Biochemist: The target is the bacterial small ribosomal subunit protein bS6: MERKYEGCFLLKTELTDEENEQEISFIEGQISNNGGKIVNNEIWGKKYLAYPIKKKTEAFYYFVYFTALPDSLALITEGLRRRENILRYLFLQRKRFPDLEKKEQV

The starting design is a 73-residue minibinder: QNFFSASGKTSFAGFMLAMREAAKIKDPRERRRAAIEIIFQYVSYNEITPDELKILKDFLNKHYGVEEIKFDQ

Predicted starting complex, target first:
């Protein structure tokens, strides 16, 4: 019933470190408060875009890995559209988290 | 590597060619990063039909173990 999700988020690059942390906390809060369970995350950092997204030529890439019921995903995404600092996002449903589930000798 | 036109538009066939080239990257993390970037570039300027989405989904399942994809609305 629960599915494994990979959320990929493009954030504005002009955010302060504090503002970045606030957006990441908001994203993670949307997941945790709506039945999701966060497994891990990744920050890829700033990258130039081939063409502008919402008039921005670069974006900050943030990834979050979580489990949730499919019905919960709609609730998780409800508030994300209203966040001006989130340029775009997508979610991938995976059968496994092979790169995230490897905790060798930990 | 850059399969997108100067306007940012490309055909679905060009998009899938870029996706197939990205799937050849040896490092799994780099491979997934390239795929994600190509998808974001495509959907920013191009619509995807239900038939095209099925082709993409089957490709992602085969090469990345992805069962579903959802874009922001």
């Amino acid at each position: 019933m629960e599915r494994k999700y990979e959320g990929c988020f493009l954030l504005k690059t002009e955010l302060t470190d504090e503002e970045n942390e606030q957006e990441i906390s908001f994203i993670e809060g949307q997941i945790s408060n709506n039945g999701g369970k966060i497994v891990n995350n990744e920050i890829w950092g700033k990258k130039y875009l081939a063409y502008p997204i919402k008039k921005k030529t670069e974006a900050f890439y943030y990834f979050v890995y979580f489990t949730a019921l499919p019905d919960s995903l709609a609730l998780i995404t409800e508030g994300l559209r209203r966040r001006e600092n989130i340029l775009r996002y997508l979610f991938l449903q995976r059968k496994r988290f092979p790169d995230l589930e490897k905790k060798e000798q930990v | 590597q850059n399969f997108f036109s100067a306007s940012g538009k490309t055909s679905f066939a060009g998009f899938m060619l870029a996706m197939r080239e990205a799937a050849k990257i040896k490092d799994p993390r780099e491979r997934r990063r390239a795929a994600i970037e190509i998808i974001f570039q495509y959907v920013s300027y191009n619509e995807i039909t239900p038939d095209e989405l099925k082709i993409l989904k089957d490709f992602l399942n085969k090469h990345y173990g992805v069962e579903e994809i959802k874009f922001d609305q």

Where do they meet?

Structural biologist: Mostly on the target's sheet. The binder's second helix covers target Cys8, Leu10, Trp44 and Phe63, and its strand pairs with the target's Tyr89 to Lys95 stretch. Every structure and effect here is a prediction, with no binding measurements behind it.

Biochemist: Each mutant is compared with the parent, the best binder so far. Take E67D: binder Glu67 hydrogen-bonds to target Gln93 and lies against Lys95.

Structural biologist: It is predicted to bind more tightly and becomes the parent. Asp67 gives up the side-chain hydrogen bond but keeps the backbone pairing and forms a salt bridge with Lys95. The shorter acid probably places its charge better.

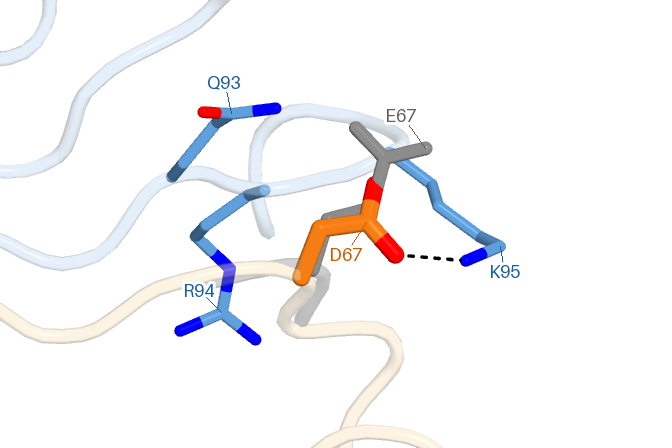
E67D beside target Gln93, Arg94 and Lys95, with the old side chain gray, the new one orange and target residues blue. Throughout, dashed lines are the polar contacts of just the one model drawn; the text goes by what most predictions agree on, which may be fewer bonds.

Biochemist: What about D72I? Asp72 has a salt bridge to target Arg88 and hydrogen bonds to the Tyr89 backbone.

Structural biologist: Predicted binding is weaker, so Asp72 stays. Isoleucine touches target Thr77, Tyr89 and Phe91, but those polar links vanish, as does binder Ser44's bond to Arg88. Nonpolar contact seems a poor substitute for anchoring the strand's end.

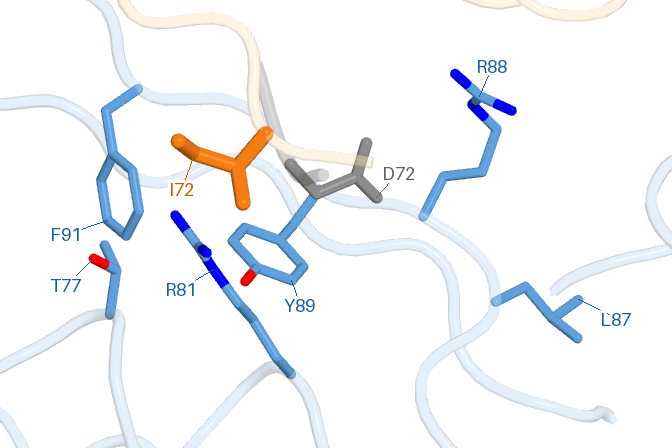
D72I with target Arg88, Tyr89 and Phe91.

Biochemist: And Y64W with G65D? Tyr64 and Gly65 use their backbones to bond to target Arg94 and Lys95, respectively.

Structural biologist: This mutant is predicted to bind more weakly and is dropped. Both bonds survive, and Asp65 adds a salt bridge to target Arg96, so the contacts don't explain it. The loop may need glycine's flexibility, though either swap could be responsible.

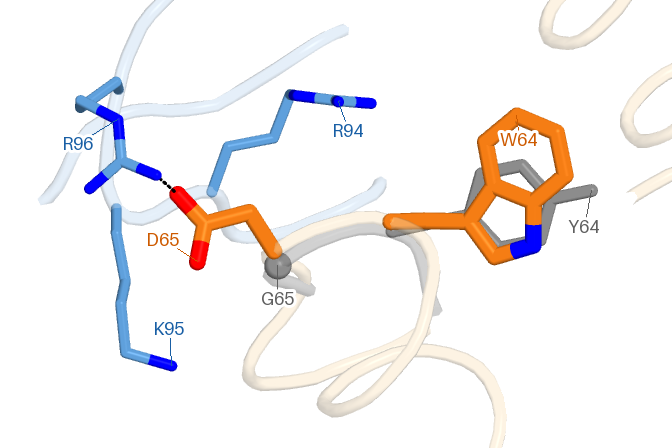
Y64W and G65D near target Arg94, Lys95 and Arg96.

Biochemist: In R33M, the original arginine rests on target Trp44, close to the like charge of Lys47.

Structural biologist: Predicted binding is about the same, and the parent stands. Methionine touches both residues without the repulsion, which suggests that repulsion costs little.

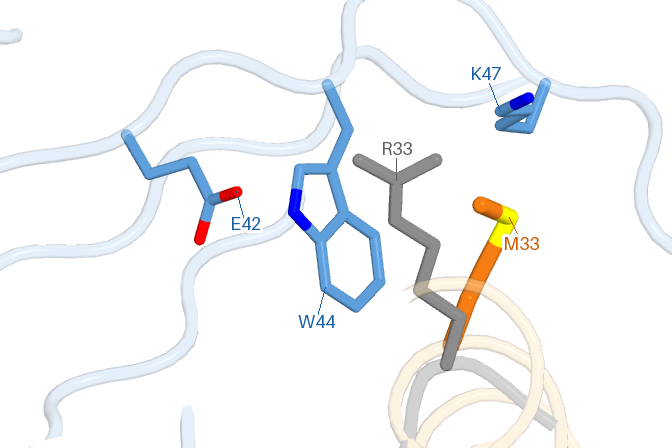
R33M with target Trp44 and Lys47.

Biochemist: How about E37F with V66A? Glu37 contacts target Tyr61, and Val66 sits against Leu92 and Arg94.

Structural biologist: The pair is predicted to bind more weakly, so neither is kept. Phe37 meets target Leu49 and Ala50 instead of Tyr61, while Ala66 reaches only Leu92. Either lost contact could matter.

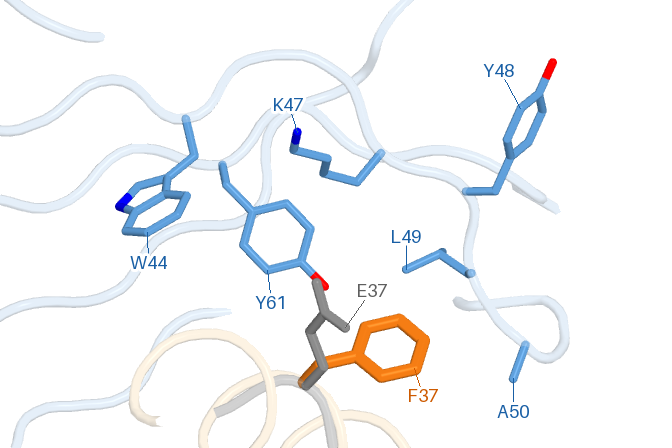
E37F among target Lys47, Leu49, Ala50 and Tyr61.

Biochemist: Consider V43I with F71W. Val43's backbone bonds to target Arg88, and Phe71 only grazes Tyr89 and Leu90.

Structural biologist: Together they are predicted to bind more tightly, giving a new parent. Ile43 adds side-chain contact with Arg88, and Trp71 settles against Leu90. Binder Ile36 and Phe40 also pick up target Trp44 and Tyr61, respectively. The larger side chains plausibly fill spare room, but I can't divide the credit.

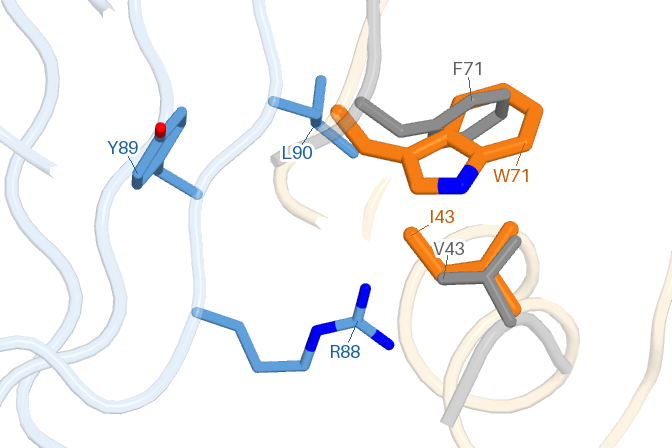
V43I and F71W around target Arg88, Tyr89 and Leu90.

Biochemist: What does N2S do? Asn2 just brushes target Ala50.

Structural biologist: It leaves predicted binding essentially unchanged and isn't adopted. Ser2 has no lasting contact, so this position probably contributes little.

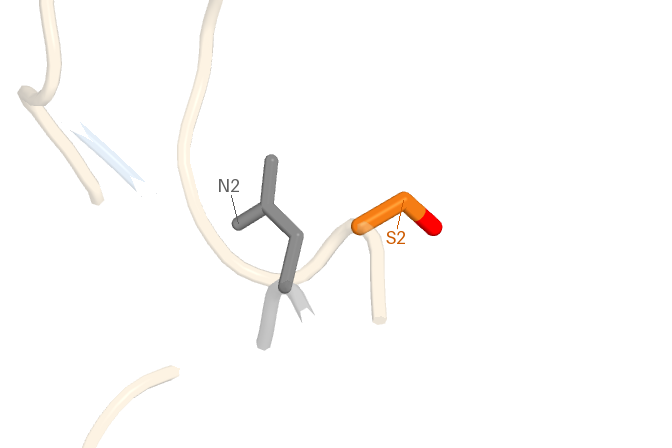
N2S, with the old binder overlaid on the new pose and no target residue near enough to draw.

Biochemist: Now F4T with I39R. Phe4 leans on target Tyr51, and Ile39 scarcely reaches Leu90.

Structural biologist: That mutant is predicted to bind far more weakly and is discarded. Thr4 still touches Tyr51, while Arg39 sits at the edge of target Leu90 and Leu92. Binder Ile43 and Ser44 lose side-chain contacts with Arg88, and Glu37 loses Tyr61. A charge beside those leucines may unsettle the helix, although that swap isn't isolated.

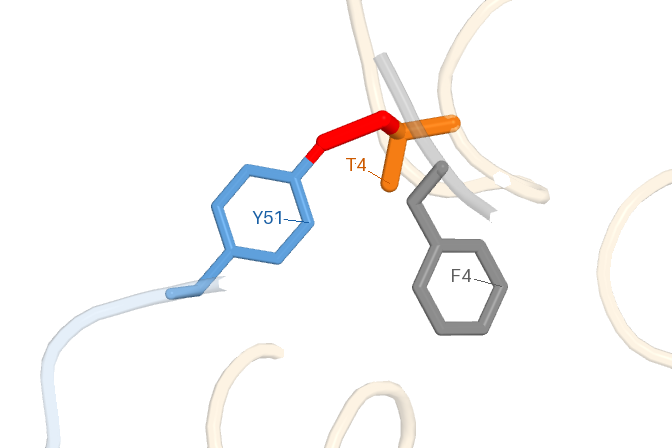
F4T next to target Tyr51.

Biochemist: And F4D with R29H? Phe4 has its Tyr51 contact, while Arg29 forms a salt bridge with target Glu42 and touches Glu101.

Structural biologist: There is no real change in predicted binding, so the parent remains. Asp4 makes no stable contact, and His29 trades the bridge for a bond to target Asp99's backbone, lying along Leu100 and Glu101. Phe4 looks dispensable, which points further toward Arg39 in the previous mutant.

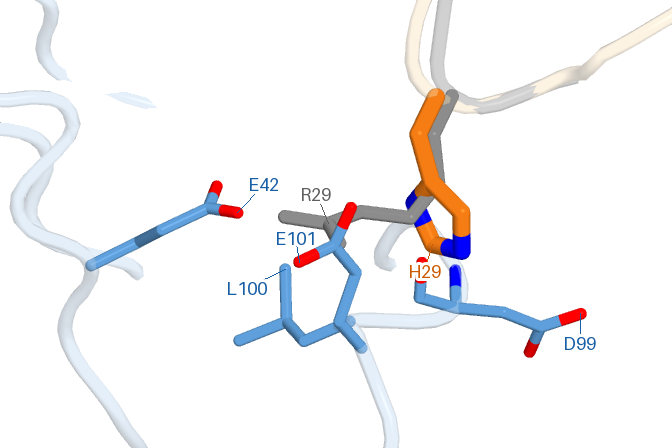
R29H with target Glu42, Asp99, Leu100 and Glu101.

Biochemist: What about V66E with D67E? Val66 covers target Leu92 and Arg94, and Asp67 pairs with the charge of Lys95.

Structural biologist: Far weaker binding is predicted, and both are rejected. Glu66 gains a salt bridge with Arg94 but sits near the like-charged target Glu6. Glu67 loses the Lys95 bridge, and binder Tyr64 loses its bond to Arg94. Undoing the earlier gain probably costs something, and an acid over Leu92 may add to it.

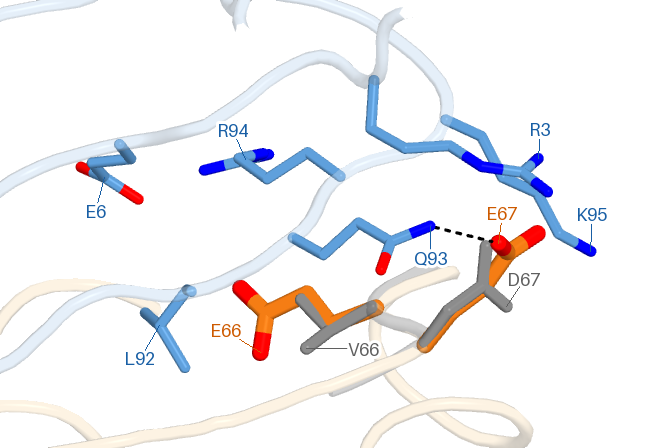
V66E and D67E near target Glu6, Leu92, Arg94 and Lys95.

Biochemist: In A6G, the alanine makes only faint contact with target Tyr51.

Structural biologist: The mutant is predicted to bind about as tightly as the parent, which stays. Gly6 bonds to Tyr51 through its backbone while binder Gln41 loses contact with that tyrosine, perhaps an even trade.

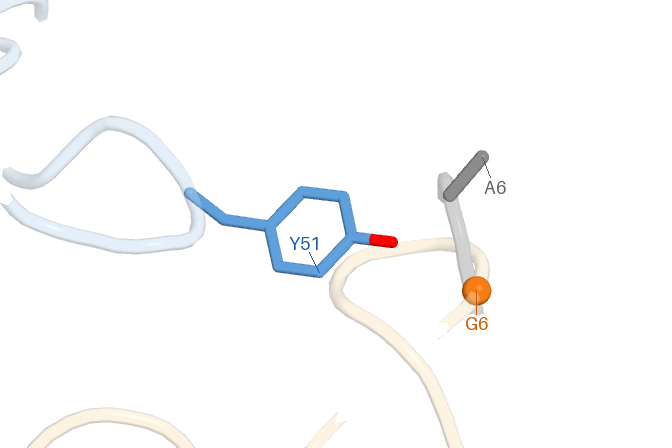
A6G beside target Tyr51.

Biochemist: And R32K? Arg32 bridges to target Glu6 and Glu42, bonds to Tyr65 and touches Pro98, with Arg94's positive charge nearby.

Structural biologist: Predicted binding hardly moves, so Arg32 is retained. Lysine keeps both bridges and the hydrogen bond, apparently doing the same job. It also meets target Trp44 and Phe63, which binder Ile36 leaves.

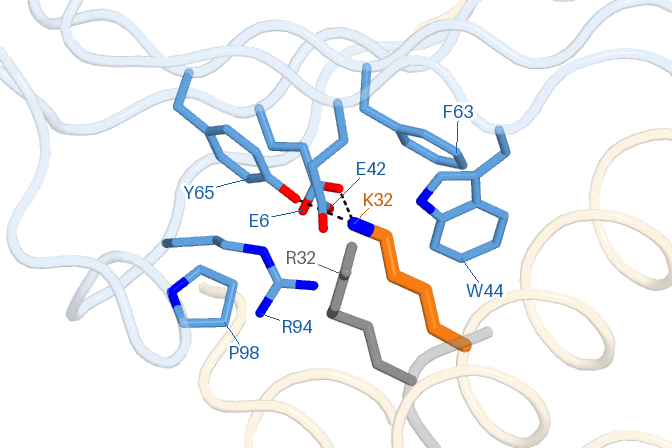
R32K among target Glu6, Glu42, Trp44, Phe63 and Tyr65.

Biochemist: R32M with E37Q removes two charges: Arg32's, facing those glutamates, and Glu37's, which in this parent bridges to target Lys47 beside Tyr61.

Structural biologist: Predicted binding is again similar, with no change of parent. The bridges go, but Gln37 keeps Tyr61, Met32 meets target Leu92, and binder Ile36 gains Cys8 and Leu92. Either the bridges are worth little or nonpolar contact compensates.

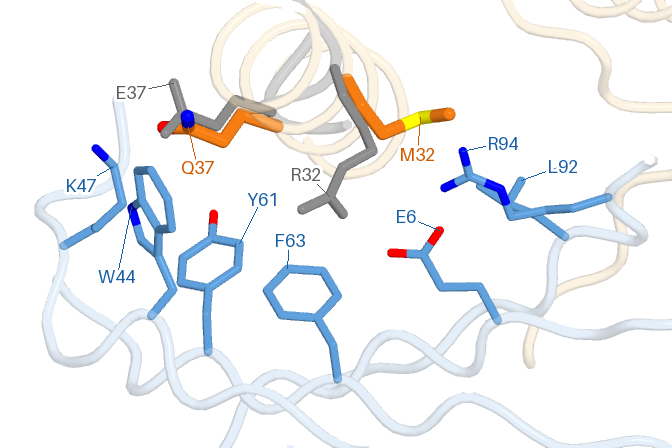
R32M and E37Q with target Glu6, Lys47, Tyr61 and Leu92.

Biochemist: What of I69F? Ile69 nestles against target Leu92.

Structural biologist: It is predicted to bind more weakly, so isoleucine stays. Phe69 reaches both Leu90 and Leu92, while binder Gln41 loses target Tyr51. The contacts give no clear reason; the ring may fit poorly, or the strand may prefer a beta-branched residue.

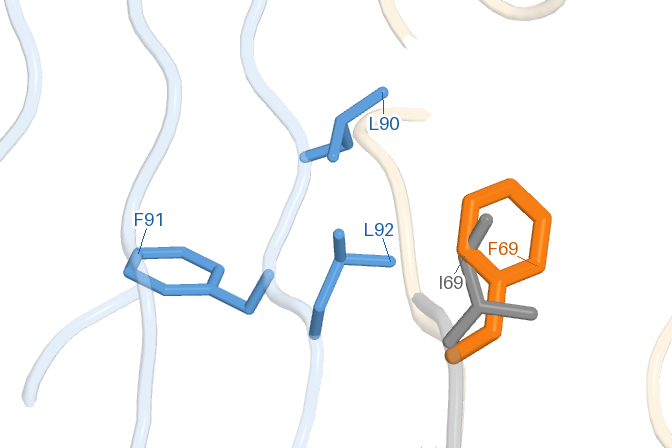
I69F against target Leu90, Phe91 and Leu92.

Biochemist: Take S7R with D72S. Ser7 skims target Tyr51, and Asp72 holds Arg88 and the Tyr89 backbone.

Structural biologist: The predictions show no appreciable difference, and the parent is kept. Arg7 remains peripheral. Like Ile72, Ser72 loses the salt bridge and binder Ser44's bond to Arg88, but it preserves the hydrogen bonds to Tyr89. Those bonds probably matter more than the charge.

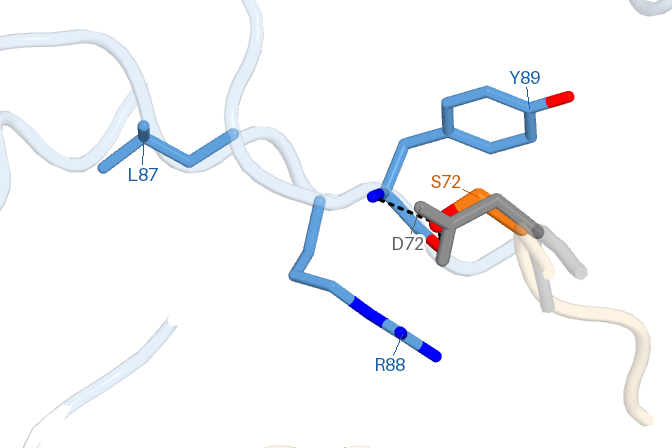
D72S with target Leu87, Arg88 and Tyr89.

Biochemist: And R33V with E37D? Arg33 lies on target Trp44, and Glu37 engages Lys47 and Tyr61.

Structural biologist: This is predicted to bind much like the parent and isn't carried forward. Val33 touches target Trp44, Lys47 and Phe63, and Asp37 keeps the bridge and hydrogen-bonds to Tyr61. Binder Ile36 loses Trp44 and Phe40 loses Tyr61, possibly offsetting the gains.

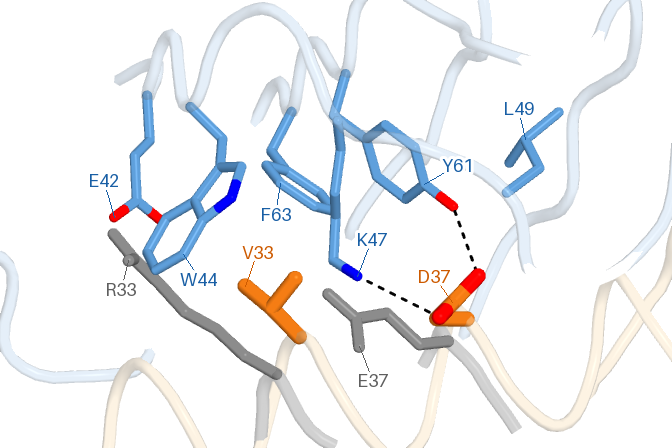
R33V and E37D among target Trp44, Lys47, Tyr61 and Phe63.

Biochemist: Which design is best overall?

Structural biologist: The one carrying E67D, V43I and F71W, predicted to bind far more tightly than the start, with a confidently modelled interface: QNFFSASGKTSFAGFMLAMREAAKIKDPRERRRAAIEIIFQYISYNEITPDELKILKDFLNKHYGVDEIKWDQ

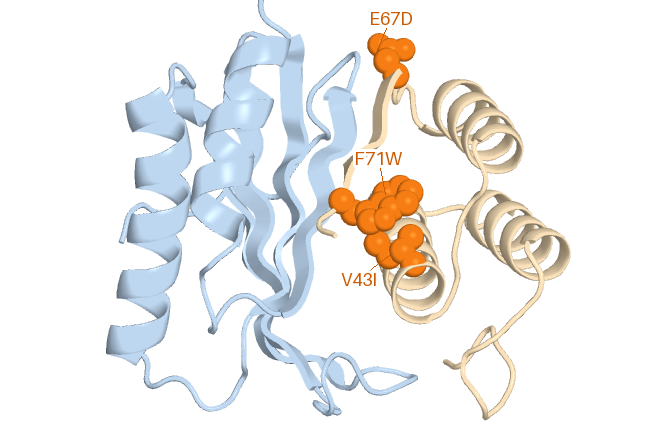
The final complex, with the target pale blue, the binder pale orange and side chains that differ from the start as orange spheres.

Biochemist: So what does this target want from a binder?

Structural biologist: The predictions favor a nonpolar helix face, with binder Ile36 on target Trp44 and Phe63, and Phe40 on Cys8, Leu10 and Leu90, though neither position was varied. Alongside, they favor backbone pairing with target Tyr89 to Lys95, with binder Val66 and Ile69 over Leu92, aspartate at 67 for Lys95, and a small polar residue at 72 that keeps the Tyr89 bonds. Ile43 and Trp71 are favored as a pair, against target Arg88 and Leu90.

Binder positions 32 and 33 tolerate charged or nonpolar side chains, and 37 accepts Glu, Asp or Gln. The predictions argue against phenylalanine at 69 and isoleucine at 72. Less certainly, since these swaps came in pairs, they disfavor arginine at 39, phenylalanine at 37, tryptophan at 64, aspartate at 65, and alanine or glutamate at 66.